Antibody variants against a Stigmatella glyoxalase-family protein

Our target is a glyoxalase/bleomycin resistance protein/dioxygenase from Stigmatella. The site spans several strands and loops, mixing nonpolar surface with charged side chains, and the binder is an antibody Fv.

The target sequence: MNHLALVACDVPGMERFYRDYFGFQPGHGPGFLIGDRGFLLSIEPVEVPPEIPAWLHHGFHLASRSELLALHERMRERGVAMVEPVKEQGATVVFFCRDPGGYLVEVRARASP

The starting design: VH: QVQLQESGPGLVKPSETLSLTCTVSGFPVSGYDLHWVRQAPGKGLEWLGVIFWRGSTYYNTPFTSRLTISVDTSKNQFSLKLSSVTAADTAVYYCAREKSTYIDHWGQGTLVTVSS VL: EIVLTQSPDFQSVTPKEKVTITCRASQSLGRFLHWYQQKPDQSPKLLIKHKSHLASGIPSRFSGSGSGTDFTLTINSLEAEDAATYYCQQSFQLPWTFGQGTKLEIK

Folding the sequences together gives this model.
Amino acid sequence: MNHLALVACDVPGMERFYRDYFGFQPGHGPGFLIGDRGFLLSIEPVEVPPEIPAWLHHGFHLASRSELLALHERMRERGVAMVEPVKEQGATVVFFCRDPGGYLVEVRARASP
Amino acid sequence: QVQLQESGPGLVKPSETLSLTCTVSGFPVSGYDLHWVRQAPGKGLEWLGVIFWRGSTYYNTPFTSRLTISVDTSKNQFSLKLSSVTAADTAVYYCAREKSTYIDHWGQGTLVTVSS
Amino acid sequence: EIVLTQSPDFQSVTPKEKVTITCRASQSLGRFLHWYQQKPDQSPKLLIKHKSHLASGIPSRFSGSGSGTDFTLTINSLEAEDAATYYCQQSFQLPWTFGQGTKLEIK
Repeated sequence: MNHLALVACDVPGMERFYRDYFGFQPGHGPGFLIGDRGFLLSIEPVEVPPEIPAWLHHGFHLASRSELLALHERMRERGVAMVEPVKEQGATVVFFCRDPGGYLVEVRARASP
Repeated sequence: QVQLQESGPGLVKPSETLSLTCTVSGFPVSGYDLHWVRQAPGKGLEWLGVIFWRGSTYYNTPFTSRLTISVDTSKNQFSLKLSSVTAADTAVYYCAREKSTYIDHWGQGTLVTVSS
Repeated sequence: EIVLTQSPDFQSVTPKEKVTITCRASQSLGRFLHWYQQKPDQSPKLLIKHKSHLASGIPSRFSGSGSGTDFTLTINSLEAEDAATYYCQQSFQLPWTFGQGTKLEIK
């Protein structure tokens, strides 16, 4: 998988979210972001927020439990909309938040072996 | 057509458990985040809690020790149990469906009276 | 928890007039602020989602605006059937909260 396209009413807000929390870099023009290994994230403007199924989400894998907890705390302190709190489930730790466009974002990491 | 309908006893004795069921049609319960909201007579709306599409729950702070929300996918229903009720729990209870972070459909509401 | 404070609590209004209801949040909400209308003896009904987007079937005399902590519901030409209680609600974080309500009555 090498790209994801989203739509949003607030393209600059979406760009800031993915840059600030997930390390994306500016791409070639407004609404384009470049992640690891050239992954393209595009955010196209719309006037009406999309209706998104409750289960539809995209996610990020972090290197460690401690990195996930640090990101969660930073997001909470900066007013990111939070959905499900941090939970440990077997070999993983996970939480859910929303980006400014209302998309559900899953963040997970391996717990210690 | 999306519909939600609350059902359960209209009268509950103090200290007992209030139990309500929301029967839905036009959508599967497993695909949505589902909420309970109540309104005491003459008062405003009070959010009680949610059951997420994954089956996890979150309850409003005053209710964390007394409230249980559950889902029965085979019957296309979700339920509320509120234990140790008092007169302060007398209210109209609504089940509600979330869509994209807002409630798009509400049930009709059912009045539950807690009376000694 | 996020507190939503509506103003006014109550207003007696004349048909055809412009009505403004405000909702002030104890913290910034982004776009996660919604408005519901509740007519007497009825369930609430979604009016406006995400600050300013009308729900399906809602007349264009209703509009919403705002940013940060301050949000406004406007009825540009009040009709008799708009007599109801109006609630703002935030979904920015759990627990979800509602404003205390604003009751409009026809004069």

Numbering is sequential along each chain, and binder residues are marked VH or VL. At the start, VH faces target E51 to H57, along with V83, E84, F96 and R98, while VL lies against the target loops around P49, A81 and G101. All structures and binding effects here are model predictions, so experiments might show something different.

1. Predicted binding after VL F92->H is stronger than at the start. The phenylalanine rests against target G79, V80 and A81. Histidine keeps the A81 contact and hydrogen bonds to the backbone of target G79, while its own backbone pairs with that of target M82. A polar ring seems to suit this exposed backbone. The variant becomes our reference, the best design so far, on which the next mutations are made.

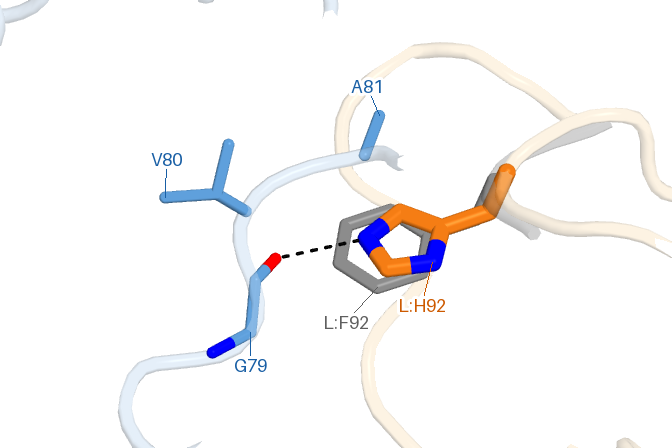
VL F92->H beside target G79, V80 and A81, with the old side chain gray, the new one orange and target residues blue. Each close-up shows one of several predicted models, with close polar atoms joined by dashes; the description keeps to bonds found in a majority of the models.

2. The computed verdict on VH Y102->V with VL F32->P is reduced binding. In the reference, VL F32 lies against target A81, R98 and G102, while VH Y102 only grazes target E51. Neither replacement holds a contact, and the backbone bond from VL H92 to target M82 also goes. Losing the phenylalanine ring is a plausible cause, but we cannot separate the two mutations.

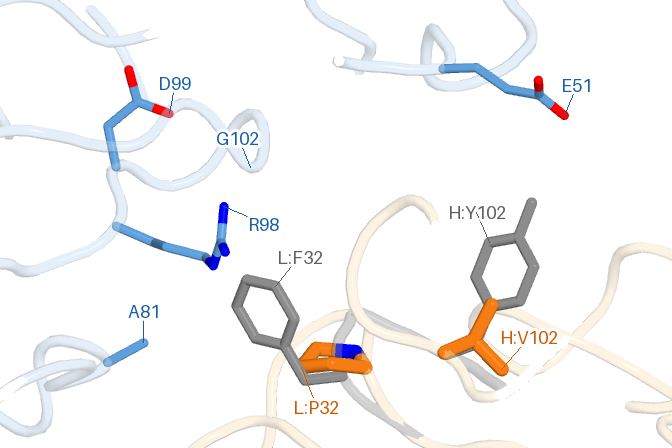
VL F32->P and VH Y102->V with target E51, A81, R98 and G102.

3. Here is the binder carrying VH S100->I, which is predicted to fall far short of the reference. The serine hydrogen bonds to the backbone of target I52. With isoleucine, the binder cannot be placed reliably, so we can only infer that a bulky branched side chain with no hydroxyl fits poorly against this loop.

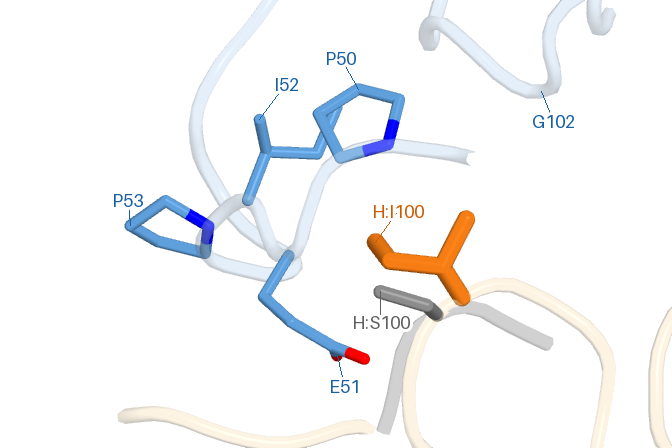
VH S100->I with target P50, E51, I52 and P53.

4. Modelled binding after VL Q93->N and VL L94->T is stronger. The old residues merely brush the target around M82 and V83. Now the asparagine hydrogen bonds to the backbone of target M82, and the threonine pairs backbone to backbone with M82 and bonds to the V83 backbone. Short polar side chains appear to fit this stretch, though the credit belongs to the pair. Both join the reference.

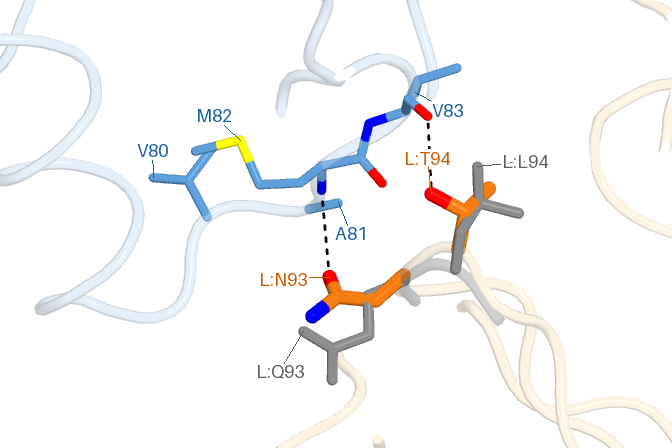
VL Q93->N and VL L94->T along target V80 to V83.

5. The verdict on VH W53->Y is a predicted reduction in binding. Tryptophan covers target A54, W55 and H57 and hydrogen bonds to the A54 backbone. Tyrosine still meets A54 and W55, but loses H57 and the bond. The indole probably supplies both reach and a well-placed donor.

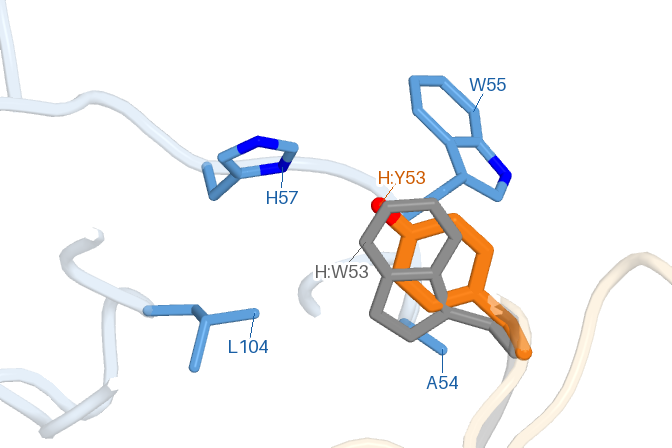
VH W53->Y with target A54, W55, H57 and L104.

6. Now take VH W53->Y together with VH E98->D, a variant expected to underperform the reference by a wide margin. This time the tyrosine hydrogen bonds to target H57. The shorter aspartate gives up the glutamate's salt bridge to target R98, and VH K99 and VH S100 lose their contacts with target E51. Since tyrosine alone costs less, the extra loss points to the aspartate, which has the same charge but apparently too little reach.

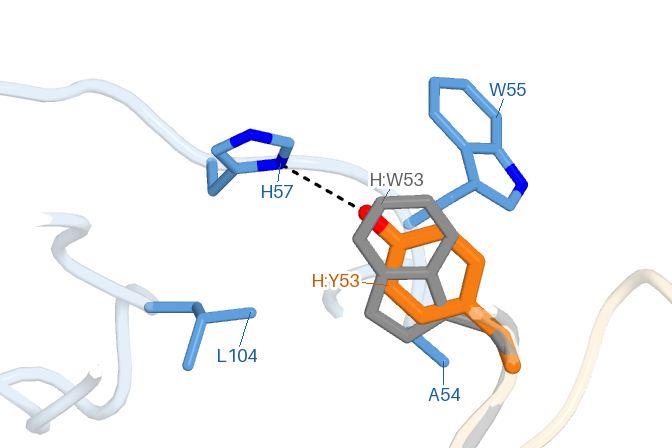
VH W53->Y, one mutation of this pair, with target A54, W55, H57 and L104.

7. Binding after VH Y58->N and VH S100->G is predicted to be far weaker. The tyrosine leans on target P85, which asparagine hardly reaches. In this reference the serine bonds to both target E51 and the I52 backbone, and glycine keeps neither bond. VL T94 also loses its backbone pairing with target M82. Separate patches loosen together, so either mutation could dominate.

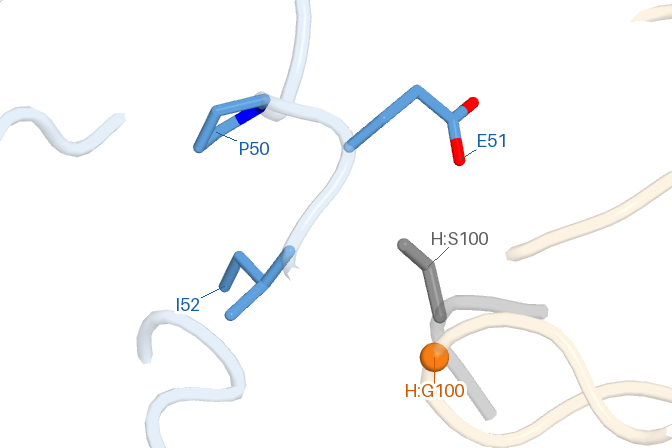
VH S100->G with target P50, E51 and I52.

8. The modelled verdict on VH W53->F is reduced binding. Phenylalanine stays against target A54 and W55, without the H57 contact or the bond to the A54 backbone. This echoes the tyrosine result and suggests that an aromatic ring alone does not replace tryptophan. VH R54 also comes close to target R108, where like charges may repel.

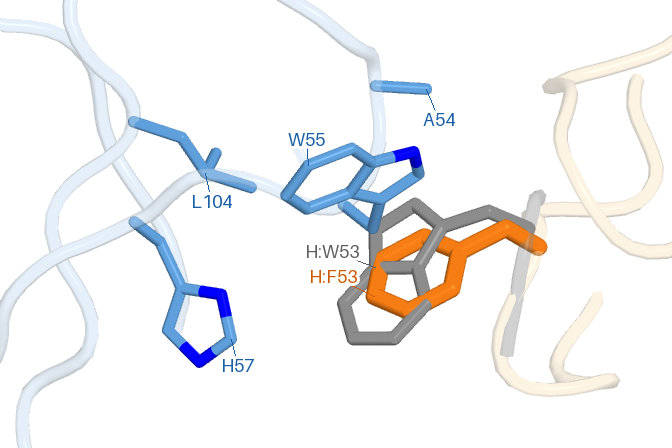
VH W53->F with target A54, W55, H57 and L104.

9. Next is the binder carrying VH Y58->T and VL T94->L, which trails the reference in predicted binding. VH T58 loses the tyrosine's contact with target P85, and the return to VL L94 removes the bonds to the backbone of target M82 and V83. Either loss could account for the drop.

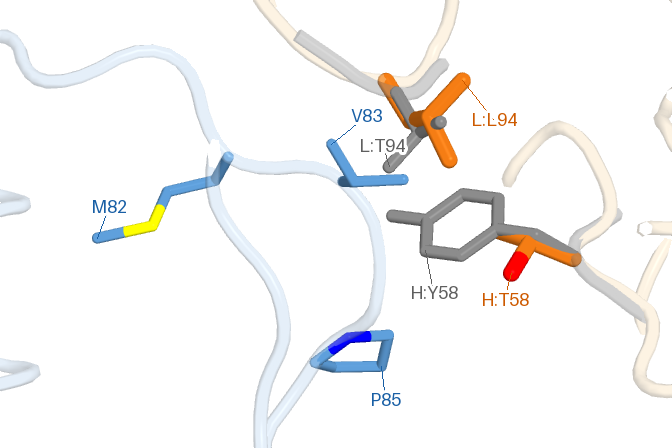
VL T94->L and VH Y58->T with target M82, V83 and P85.

10. Computed binding after VH F52->Q and VH R54->N is much weaker. The phenylalanine sits against target V83 and E84, while the arginine forms a salt bridge with E84 and lies on target F96. The variant has no dependable bound arrangement to inspect. Presumably, neutral amides cannot stand in for the ring and the positive charge together.

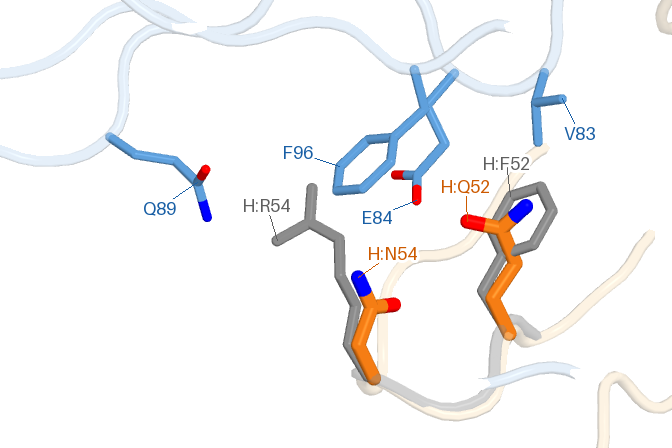
VH F52->Q and VH R54->N, laid onto the reference pose, with target V83, E84, Q89 and F96.

11. The predicted verdict on VH W53->D with VH R54->F is greatly reduced binding. Again the binder's placement is uncertain. The mutations remove the indole that covers target A54, W55 and H57, along with the charge that pairs with target E84. Making this loop more negative near that glutamate may add to the cost.

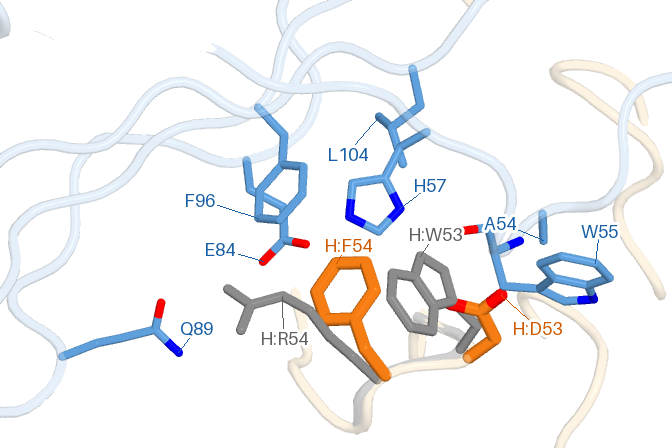
VH W53->D and VH R54->F, laid onto the reference pose, with target A54, W55, H57, E84 and F96.

12. Here is the binder carrying VL R31->N, which roughly matches the reference in modelled binding. Arginine touches target P49 and hydrogen bonds to the G101 backbone, whereas asparagine only skims target P100. The arginine's contacts therefore seem to bring little net benefit. The reference stays as it is.

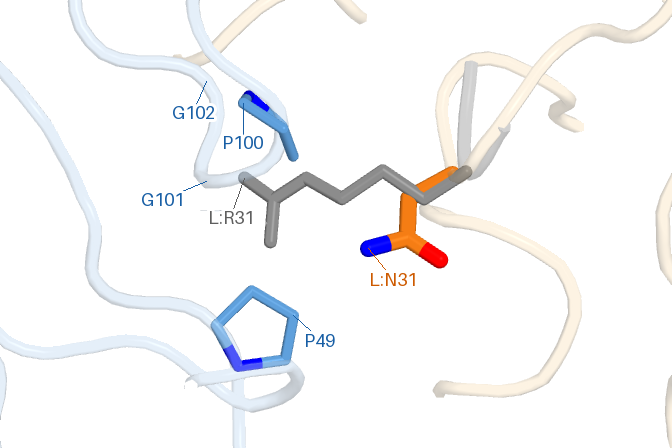
VL R31->N with target P49, P100, G101 and G102.

13. Binding after VH Y32->Q is predicted to be stronger. Both side chains make only glancing contact with target A54. Elsewhere, VH Y102 settles against target E51, but the contacts do not clearly explain the gain. We carry the glutamine forward.

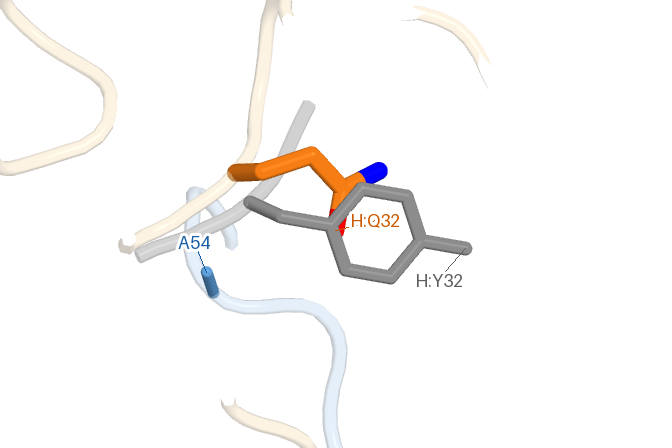
VH Y32->Q beside target A54.

14. The computed verdict on VL N93->L is essentially unchanged binding. Leucine trades the hydrogen bond to the backbone of target M82 for packing against that residue, and VL T94 loses its packing against target V83. The asparagine's bond thus looks replaceable, although the reference keeps VL N93.

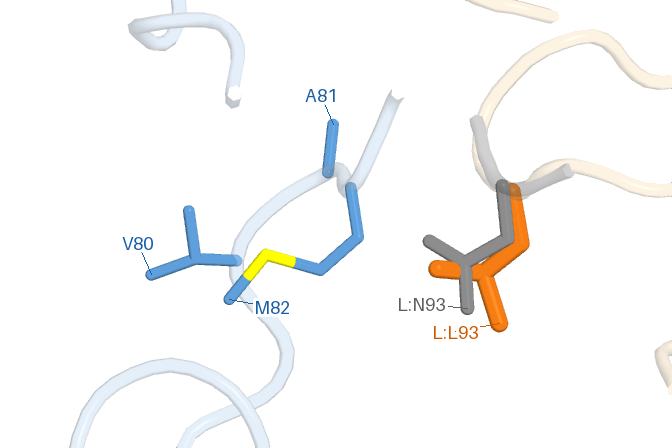
VL N93->L with target V80, A81 and M82.

15. Now consider the binder carrying VH T101->W, which is predicted to bind far less well than the reference. Threonine sits against target R98. Tryptophan keeps that contact, adds target I52 and G102, and bonds to the G102 backbone, while VH Y102 loses its packing against target E51. These contacts do not explain so large a drop. One possibility is that the big ring strains a space better suited to a small residue.

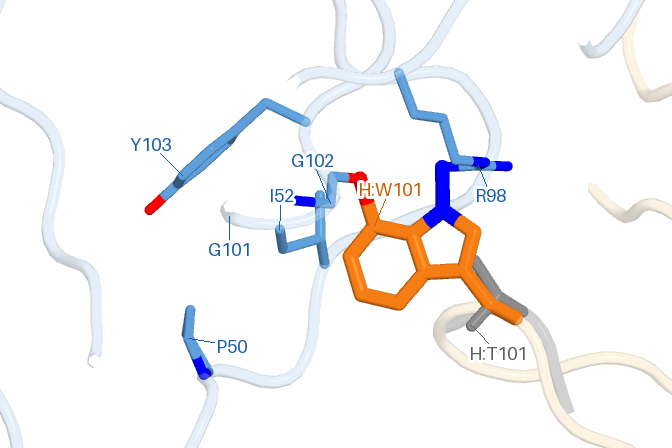
VH T101->W with target P50, I52, R98 and G102.

16. Modelled binding after VH D33->E and VH T101->E is far weaker. In the reference, the aspartate scarcely meets target A54 and R98, and the threonine rests on R98. No reliable complex emerges for the variant. Although glutamate can pair with arginine, longer acidic side chains may crowd this spot, where VH E98 already supplies a negative charge.

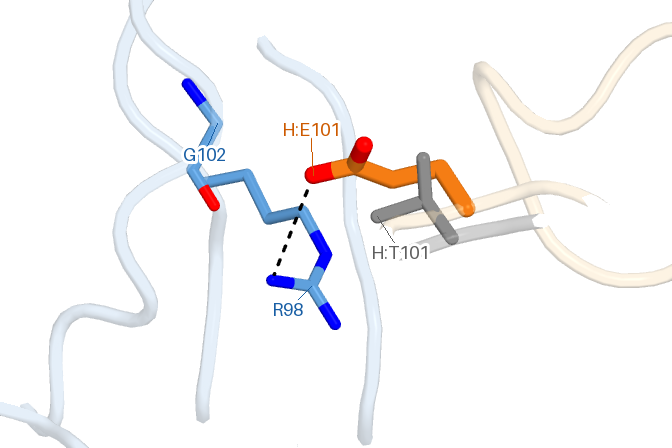
VH T101->E with target R98 and G102.

17. The verdict on VL Q27->L with VL R31->L is a predicted improvement in binding. VL Q27 only brushes target G79, and its replacement has no lasting contact. VL L31 keeps the arginine's packing against target P49 and G101 without the hydrogen bond, and VL H50 gains contact with P49. A nonpolar side chain plausibly suits this proline and glycine surface, but neither mutation is tested alone. Both enter the reference.

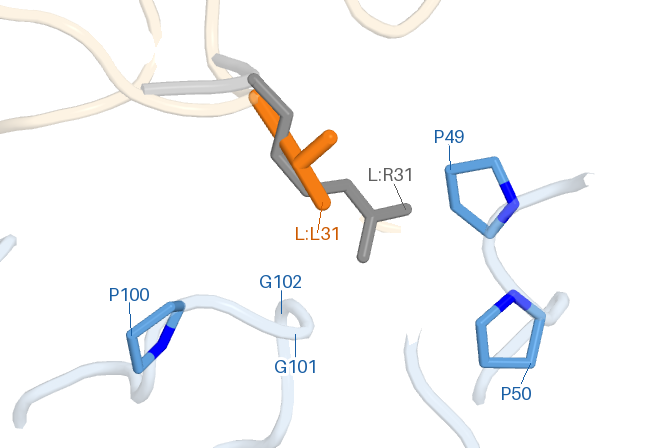
VL R31->L with target P49, P50, P100 and G101.

18. Here is the binder carrying VH S100->N and VL H92->L, which falls far below the reference in computed binding. Asparagine keeps the bond to the backbone of target I52 but loses the serine's bond to E51. Leucine keeps the contacts with target A81 and M82 but loses the histidine's bond to G79. The salt bridge from VL K49 to target E51 also disappears, as does some packing elsewhere. Lost polar contacts in both regions may contribute.

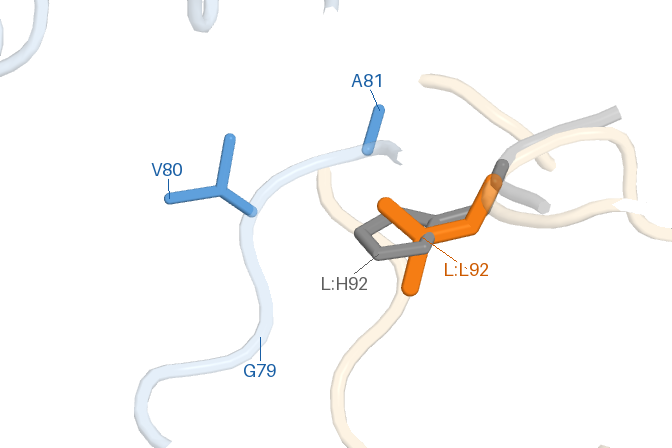
VL H92->L with target G79, V80 and A81.

The best design overall is variant 17, which carries VH Y32->Q together with VL Q27->L, R31->L, F92->H, Q93->N and L94->T. It is predicted to bind far better than the start, and its interface is modelled with confidence.

Its sequence: VH: QVQLQESGPGLVKPSETLSLTCTVSGFPVSGQDLHWVRQAPGKGLEWLGVIFWRGSTYYNTPFTSRLTISVDTSKNQFSLKLSSVTAADTAVYYCAREKSTYIDHWGQGTLVTVSS VL: EIVLTQSPDFQSVTPKEKVTITCRASLSLGLFLHWYQQKPDQSPKLLIKHKSHLASGIPSRFSGSGSGTDFTLTINSLEAEDAATYYCQQSHNTPWTFGQGTKLEIK

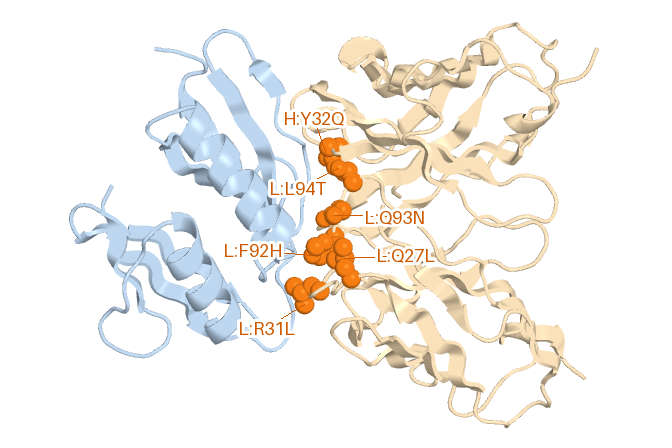
The whole final complex, with the target pale blue, the binder pale orange and side chains that differ from the start as orange spheres.

So what does this target want? On VH, the predictions favor tryptophan at position 53 against target A54, W55 and H57, and a glutamate at 98 long enough to reach target R98. They favor small hydroxyl side chains nearby, with VH S100 bonding to target E51 and I52, and VH T101 beside target R98. Paired mutations also support aromatic rings at VH 52 and 58 over target V83 to P85, and arginine at VH 54 opposite target E84.

On VL, the predictions favor hydrogen bonds to the target backbone from G79 to V83, through histidine at 92 and probably threonine at 94. With less certainty, they favor a ring at VL 32 and leucine at VL 31, alongside leucine at VL 27. VL 31 and 93 each tolerate a change of chemistry, and glutamine is preferred to tyrosine at VH 32 for reasons that remain unclear. The predictions argue against smaller rings at VH 53, a shorter acid at VH 98, and bulk at VH 100 or 101, even when that bulk adds contacts.